Reading the interface between a minibinder and a bacterial SH3 domain protein

The target, an SH3 domain-containing protein from Pseudomonadota, or possibly one domain of it: MKFVVITQHRSEYPAPITFAKGAALVVGECYEGEEGWDNWYFCSTPGQSSGWVPGQVIERLEGDQGRALDDYCARELNVEPGEHLLGSRQLNGWVWCENADGRQGWVPLVVLRKG

The starting design, a 94-residue minibinder: SEEIRLALWELAKERMRFYAVYAEDEELYRIYKELRRFAREVRRARGDLRRMLRALREYERFVESAPIPPEARERLLELIRRAIELVEEEIRRQ

Modelled complex:
């Protein structure tokens, strides 16, 4: 799907959590939040990264254990108004996009319009 | 209003960042829980602009005085004050 950026977005998050389908996850706190931030869990991967993860990619096991249902990378894409992006996967109000340079990352739907 | 909704969305994103960066520190995790409590009060005021304004002003006062790292305080205050301005503007339009 084609998008046009209407508001600047710049990433301030530390190193993005990244994992492959089937990865073991420790599933922590569910974010209690405002409109548009439902279904996010703070997860850790074995011995490495942590970060907020959309619940749709988490298979809950026993206790705080989970398993990745799909590949996931929390990397965000820096964008400027007027940029044209190709969007694909959408999770929890974010769109996985590719810019003209071929760089990929999540962009919030709230800074985009279709077109 | 859509502008208020977007401002609160951005404020929530900043709280998520606060957790990700600071929650291993016990004192800052306690502050995160207070940030979450203030955010809940703002959310519960949905549909009542004057209640929302009071909740946002209490949130602002907390962030101004709490022992929060200066960079995080600056970002939180910027977003809270934008939300206050938008709510005040919406009240005036009624």
């Amino acid at each position: 799907m084609k998008f046009v950026v209407i508001t600047q977005h710049r990433s301030e998050y530390p190193a993005p959590i990244t994992f492959a389908k089937g990865a073991a996850l420790v599933v922590g706190e569910c974010y209690e939040g405002e409109e548009g931030w439902d279904n996010w869990y703070f997860c850790s991967t074995p011995g490495q990264s942590s970060g907020w993860v959309p619940g749709q990619v988490i298979e809950r096991l026993e206790g705080d254990q989970g398993r990745a249902l799909d590949d996931y990378c929390a990397r965000e894409l820096n964008v400027e108004p007027g940029e044209h992006l190709l969007g694909s996967r959408q999770l929890n109000g974010w769109v996985w996009c590719e810019n003209a340079d071929g760089r990929q990352g999540w962009v919030p739907l709230v800074v985009l319009r279709k077109g | 209003s859509e502008e208020i909704r977007l401002a609160l969305w951005e404020l929530a994103k900043e709280r998520m960042r606060f957790y990700a960066v600071y929650a291993e520190d016990e004192e800052l995790y306690r502050i995160y829980k207070e940030l979450r409590r203030f955010a809940r009060e703002v959310r519960r005021a949905r549909g009542d602009l004057r209640r929302m304004l009071r909740a946002l002003r209490e949130y602002e006062r907390f962030v101004e005085s709490a022992p929060i790292p200066p960079e995080a305080r600056e970002r939180l205050l910027e977003l809270i004050r934008r939300a206050i301005e938008l709510v005040e503007e919406e009240i005036r339009r009624q």

The site on the target mixes aromatic and acidic side chains. Strands supply Trp40, Phe42, Trp52, Trp94 and Pro108, while loops add Tyr13, Tyr31, Trp37 and Val110. Negative charge is concentrated in Glu29, Glu32, Glu34, Glu35 and Asp38, with more at Glu12 and Glu76. The binder's first helix lies against the aromatic residues, and its second makes mostly polar contacts with the acidic stretch.

Nothing here has been measured: all structures and effects on binding are computed. Each mutant is made from the running best and compared with it, and substitutions always refer to the binder.

1. Could A20Y+R40L give the binder a tighter hold on the target? Prediction: no, the hold stays similar, and the starting design remains the running best. In the first helix, Ala20 rests on target Phe42. Tyrosine keeps that contact, reaches target Tyr13 and hydrogen-bonds to the backbone of target Ala15. In the second helix, Leu40 still touches target Glu32 but cannot form arginine's salt bridge. The gain and the loss may cancel.

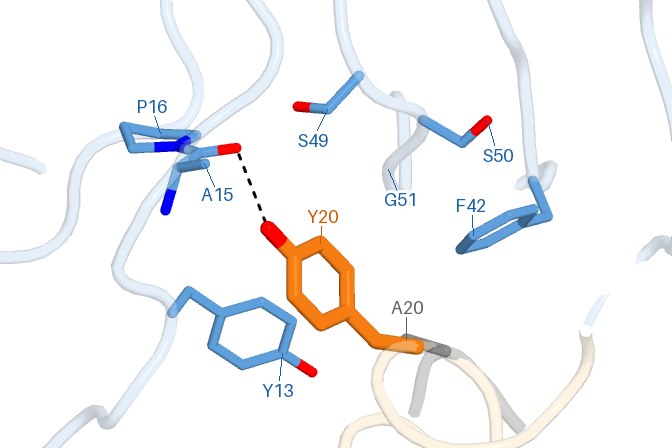
A20Y, with the old side chain gray, the new one orange, and target residues including Tyr13, Ala15 and Phe42 blue. Throughout, dashed lines are the polar contacts of just the one model drawn; a bond that most other predictions lack is treated as absent in the text.

2. If A39T+R40N went into the binder, would the complex be more or less stable? Prediction: less stable. Ala39 only grazes target Glu34, whereas Arg40 pairs with target Glu32. Neither replacement finds a lasting partner, and the binder shifts, losing the backbone hydrogen bonds from its Trp9 and Ala12 to target Trp37 and Tyr31. Changes in the second helix can apparently unsettle the first.

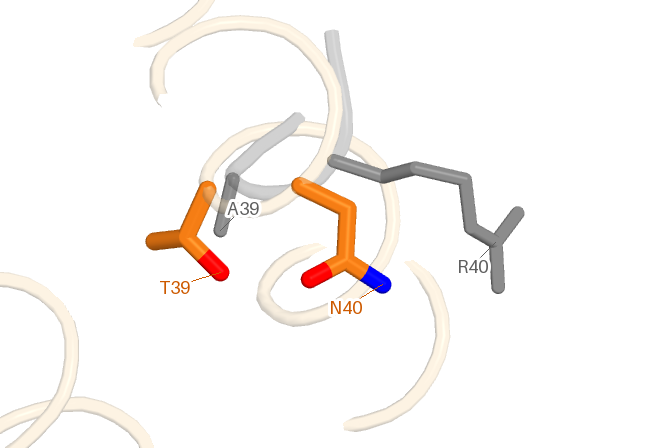
A39T+R40N, with the old binder superimposed and no target residue near enough to draw.

3. Does binding survive W9I+M16F intact? Prediction: no, it weakens greatly. Both positions lie in the first helix. Trp9 sits against target Gly36, Trp37, Trp94, Pro108 and Val110, and Met16 nestles among target Tyr31, Trp37, Trp40 and Trp52. The mutant cannot be placed reliably on the target. Isoleucine lacks tryptophan's broad face and phenylalanine lacks methionine's flexibility, so either could be responsible.

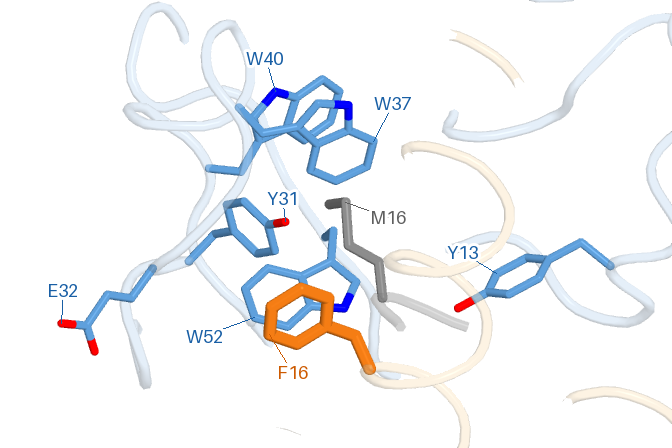
M16F among target Tyr31, Trp37, Trp40 and Trp52.

4. Could A20L+R43H tighten the binder's hold? Prediction: no, the hold is looser. Leu20 keeps target Phe42 and adds Ser50. In the second helix, Arg43 hydrogen-bonds to the target backbone at Gly33, while the shorter histidine bonds at Glu32. The binder moves, and its Trp9 loses target Pro108, Val110 and the hydrogen bond to Trp37, which probably outweighs the new contacts.

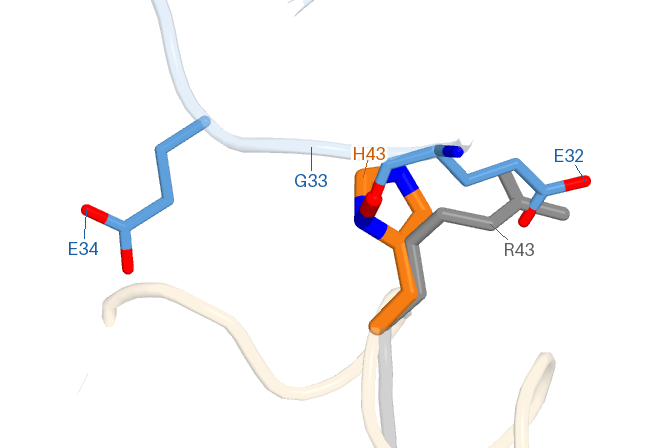
R43H beside target Glu32, Gly33 and Glu34, with the old binder superimposed.

5. Would L8F+A20V make the complex more or less stable? Prediction: less stable. In the first helix, Phe8 leans on target Glu34, which leucine only brushes, and Val20 meets target Phe42 as alanine does. An aromatic ring offers a carboxylate little, and the added bulk may disturb the helix's fit: binder Trp9 again loses target Val110 and its hydrogen bond to target Trp37.

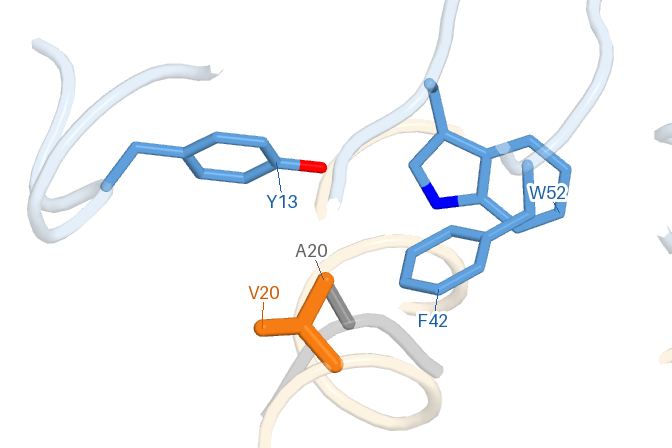
A20V near target Tyr13, Phe42 and Trp52.

6. Does binding come through W9R+Y19K intact? Prediction: no, it weakens. Of tryptophan's partners on the target, Arg9 retains only Trp37. Farther along the first helix, Lys19 preserves tyrosine's contacts with target Phe42 and Trp52 and turns its hydrogen bond to target Glu29 into a salt bridge. The lost nonpolar contact at position 9 looks the likelier cause, although the two changes are not separated.

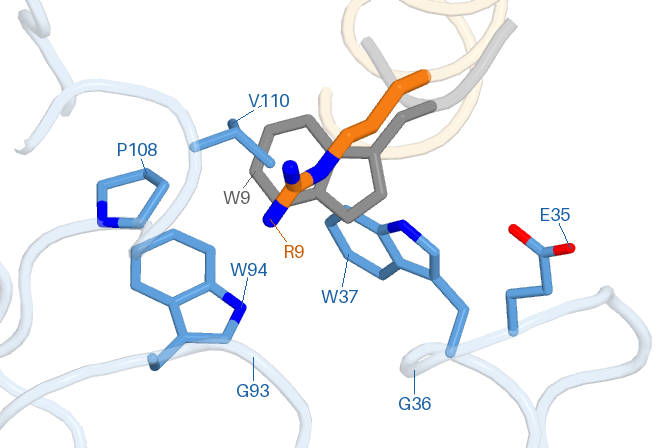
W9R with target Trp37, Trp94, Pro108 and Val110.

7. Could Y29K+A39Y give the binder a firmer grip? Prediction: no, a looser one. Within the second helix, Lys29 gives up tyrosine's hydrogen bond to target Glu29, while Tyr39 makes one to target Glu35 that alanine cannot. Binder Trp9 also loses its hydrogen bond to target Trp37. The lysine finds no steady partner, suggesting that positive charge needs careful placement even on an acidic target.

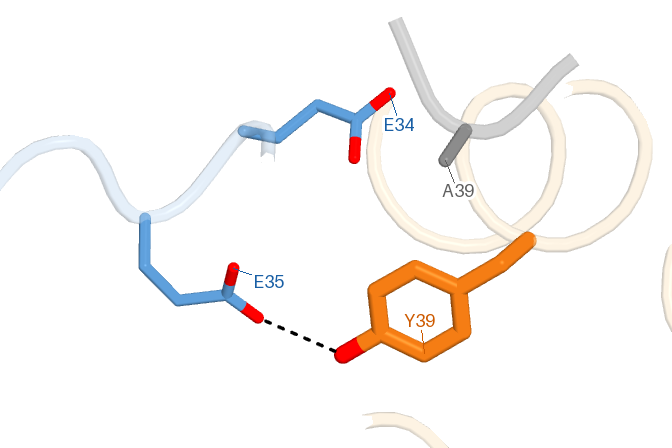
A39Y beside target Glu34 and Glu35.

8. With R15A+A20E in the binder, would the complex be more or less stable? Prediction: less stable. Arg15, in the first helix, hydrogen-bonds to target Tyr31 and pairs with target Glu34, and alanine does neither. Glu20 trades alanine's contact with target Phe42 for a hydrogen bond to the backbone of target Ser50. The binder shifts, drawing its Trp9 off target Pro108 and Val110. Making the binder more negative plausibly suits this acidic site poorly.

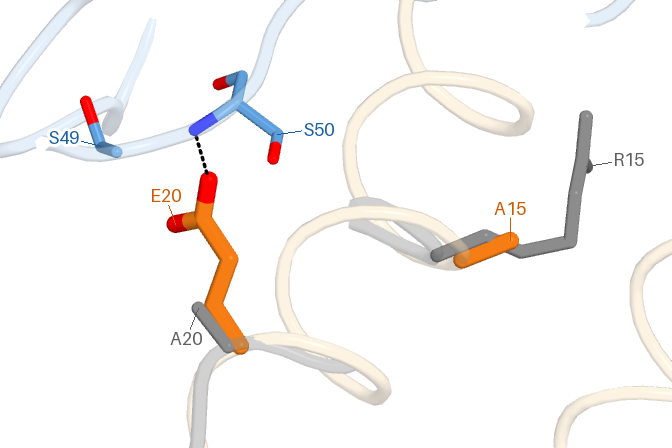
R15A+A20E with target Ser49 and Ser50, the old binder superimposed.

9. Does binding withstand K13G+R17Y? Prediction: no, it weakens greatly. In the first helix, Lys13 lies against target Trp37 and Trp94 and forms a salt bridge with Glu76. Binder Arg17 touches target Tyr13 and hydrogen-bonds to the backbone of target Glu12. The mutant adopts a different position, where both new residues merely skim the surface. Lost positive charge may contribute, as may glycine's tendency to loosen a helix.

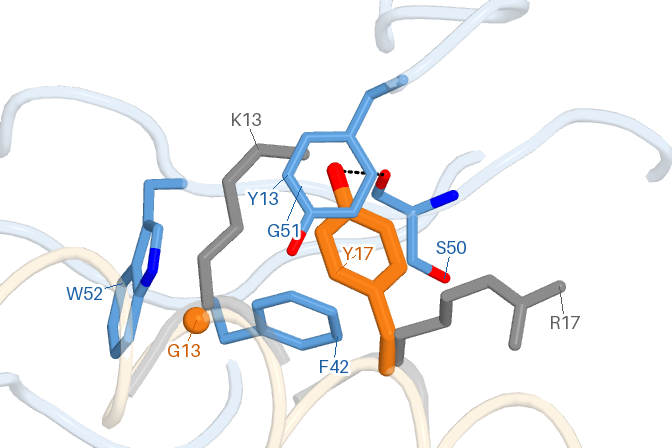
K13G+R17Y with target Tyr13, Phe42 and Trp52, the old binder superimposed.

10. Could K13R+R15I give the binder a tighter hold? Prediction: yes, a tighter hold, and this mutant becomes the running best. Arg13 keeps lysine's contact with target Trp37 and its salt bridge to Glu76, though it leaves Trp94. Ile15 gives up arginine's polar bonds and only brushes target Tyr31, so those bonds seem dispensable. Elsewhere, binder Tyr32 takes over from Tyr19 in hydrogen-bonding to target Glu29. Arginine's flat, charged tip may suit the mixed surroundings of position 13, but neither substitution can be credited alone.

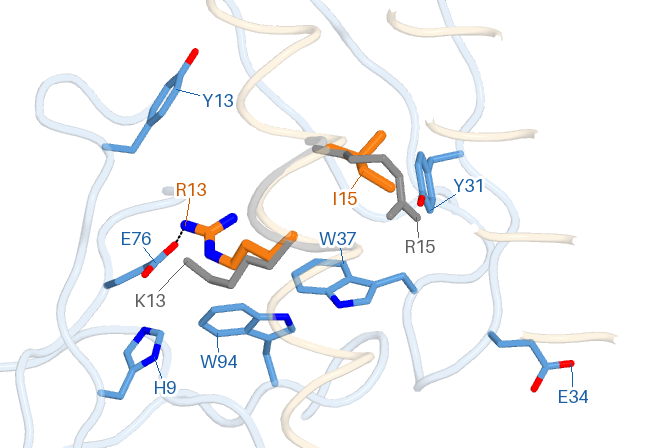
K13R+R15I with target Tyr31, Glu34, Trp37, Glu76 and Trp94.

11. If A12G+Y29Q went in, would the complex be more or less stable? Prediction: more stable, and both substitutions join the running best. Ala12 in the first helix rests on target Trp37, which glycine scarcely reaches, and Gln29 drops tyrosine's hydrogen bond to target Glu29. These local losses do not explain the gain. Perhaps the helix settles differently, since binder Trp9 picks up target Gly36 and binder Arg17 bonds to the backbone of target Glu12.

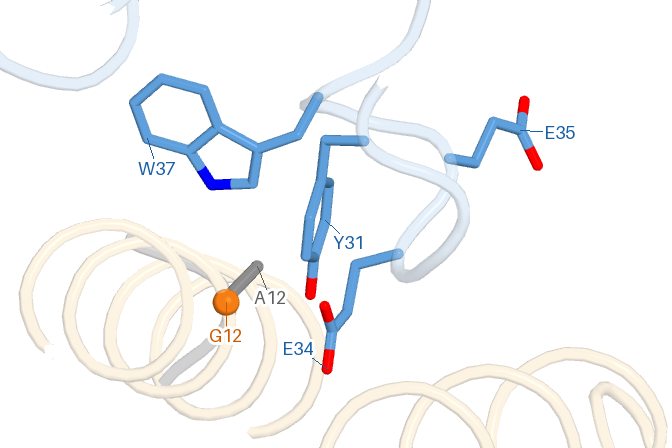
A12G near target Tyr31, Glu34, Glu35 and Trp37.

12. Does binding survive M16Y+R36E intact? Prediction: no, it weakens sharply. In the running best, Met16 occupies its aromatic pocket and Arg36, in the second helix, pairs with target Glu29 and touches Glu32. No trustworthy arrangement emerges for the mutant. Tyrosine may be too bulky and rigid for the pocket, and binder Glu36 would put an acid among acids.

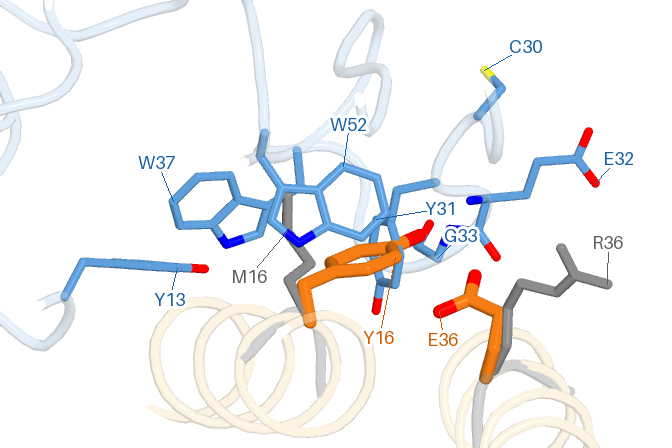
M16Y+R36E overlaid on the earlier design's position, with target Tyr31, Glu32, Trp37 and Trp52.

13. Could W9S+G12V strengthen the hold? Prediction: no, it is far looser. Ser9 hydrogen-bonds to target Glu34 but abandons the whole nonpolar patch that tryptophan covers. Val12 presses on target Tyr31, where glycine makes only light contact, and binder Arg13 loses target Trp37 and Glu76. Serine is probably too small to stand in for the ring, and valine may crowd the helix.

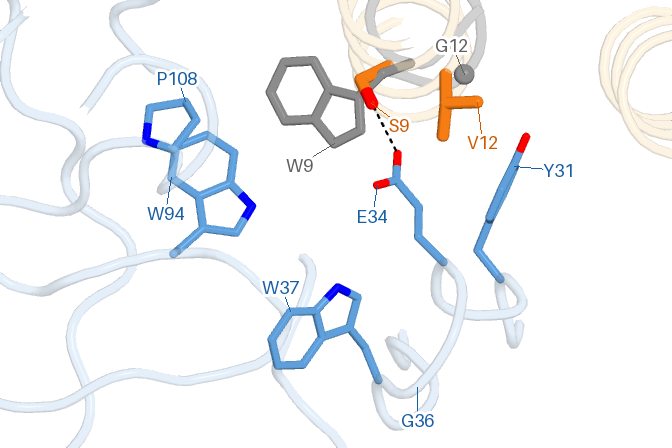
W9S+G12V with target Tyr31, Glu34, Trp37, Trp94 and Pro108.

14. Would E14R leave the complex more or less stable? Prediction: more stable, making this the running best. Glu14 in the first helix has no lasting target partner, whereas arginine forms a salt bridge with target Glu12, taking over from binder Arg75. Binder Arg17 and Ala20 also gain contact with target Tyr13. This lone substitution earns the credit, probably because it turns an unhelpful negative charge into an attractive one.

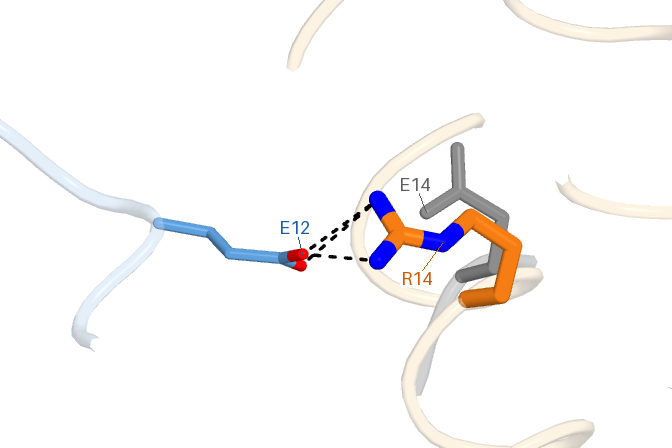
E14R beside target Glu12.

15. Does binding stay intact with R13E+I15V? Prediction: no, it weakens. Arg13 hydrogen-bonds to the backbone of target Arg10, lies against target Glu12 and Trp37, and pairs with target Glu76. Glutamate keeps only the Trp37 contact and brings its negative charge close to Glu76. Val15 touches target Tyr31 as isoleucine now does, so the charge reversal is the likelier cause.

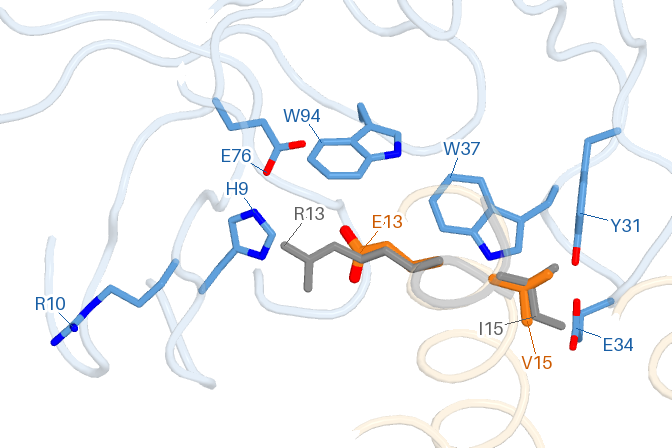
R13E+I15V with target Arg10, Tyr31, Trp37 and Glu76.

16. Could R13E alone give a tighter hold? Prediction: no, a much looser one. Glu13 again touches target Trp37, forfeits arginine's polar bonds and faces the like charge of target Glu76. Binder Ala20 also loses target Tyr13. This isolates the reversal as harmful. The penalty is larger than with I15V alongside it, a difference the contacts do not clearly explain.

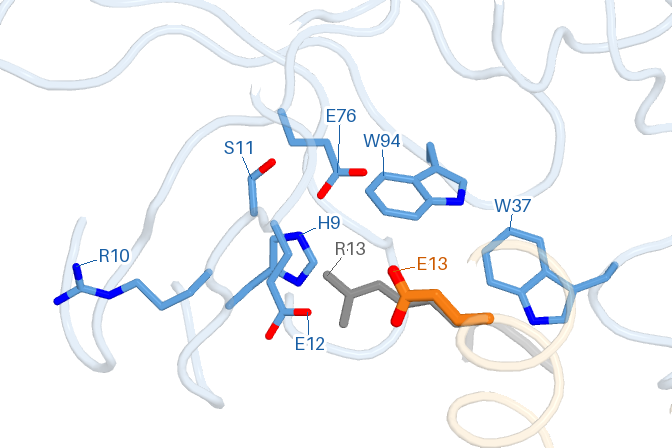
R13E near target Arg10, Glu12, Trp37 and Glu76.

17. If R13P+A39L went into the binder, would the complex be more or less stable? Prediction: far less stable. The mutant has no dependable placement, so its contacts cannot be read. Proline removes the charge that pairs with target Glu76 and probably distorts the first helix. Leucine may also be too large where Ala39 meets target Gly33.

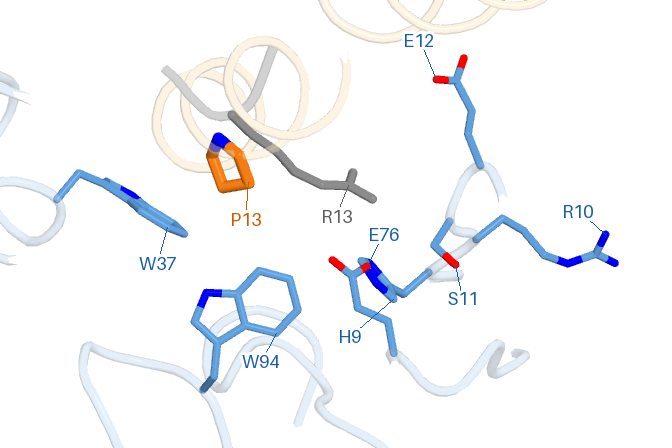
R13P near target Arg10, Glu12, Trp37 and Glu76.

The best design overall is mutant 14, which carries A12G+K13R+E14R+R15I+Y29Q. It is predicted to bind far better than the starting design, and its interface is modelled with confidence.

Its sequence: SEEIRLALWELGRRIMRFYAVYAEDEELQRIYKELRRFAREVRRARGDLRRMLRALREYERFVESAPIPPEARERLLELIRRAIELVEEEIRRQ

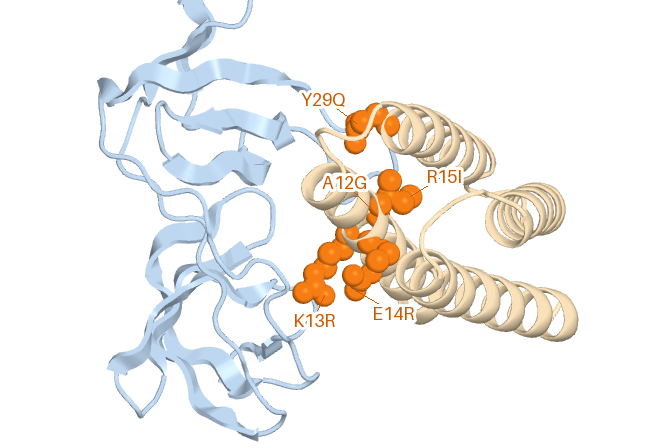
The whole final complex, with the target pale blue, the binder pale orange and the side chains that differ from the start as orange spheres.

The predictions favor a first helix that fits nonpolar side chains into the target's aromatic surface. That means a broad tryptophan at position 9 against target Trp37, Trp94 and Pro108, a flexible methionine at 16 among target Tyr31, Trp37, Trp40 and Trp52, and support from Tyr19 on target Phe42 and Trp52. Glycine at 12, isoleucine at 15 and alanine at 20 complete this face, although the evidence for all these positions comes from paired substitutions.

They also favor positive charges that reach specific acids. Binder Arg13 with target Glu76 and binder Arg14 with target Glu12 have the most direct support. Binder Arg17 holds the target backbone at Glu12, while binder Tyr32 and arginines at 36, 40, 43 and 46 line the target's acidic stretch from Glu29 to Asp38.

The clearest thing to avoid is an acid at binder position 13. The predictions also caution, through paired changes, against glycine or proline there, acids at 20 or 36, aromatic rings at 16, and replacing Trp9 or disturbing its backbone hydrogen bond to target Trp37.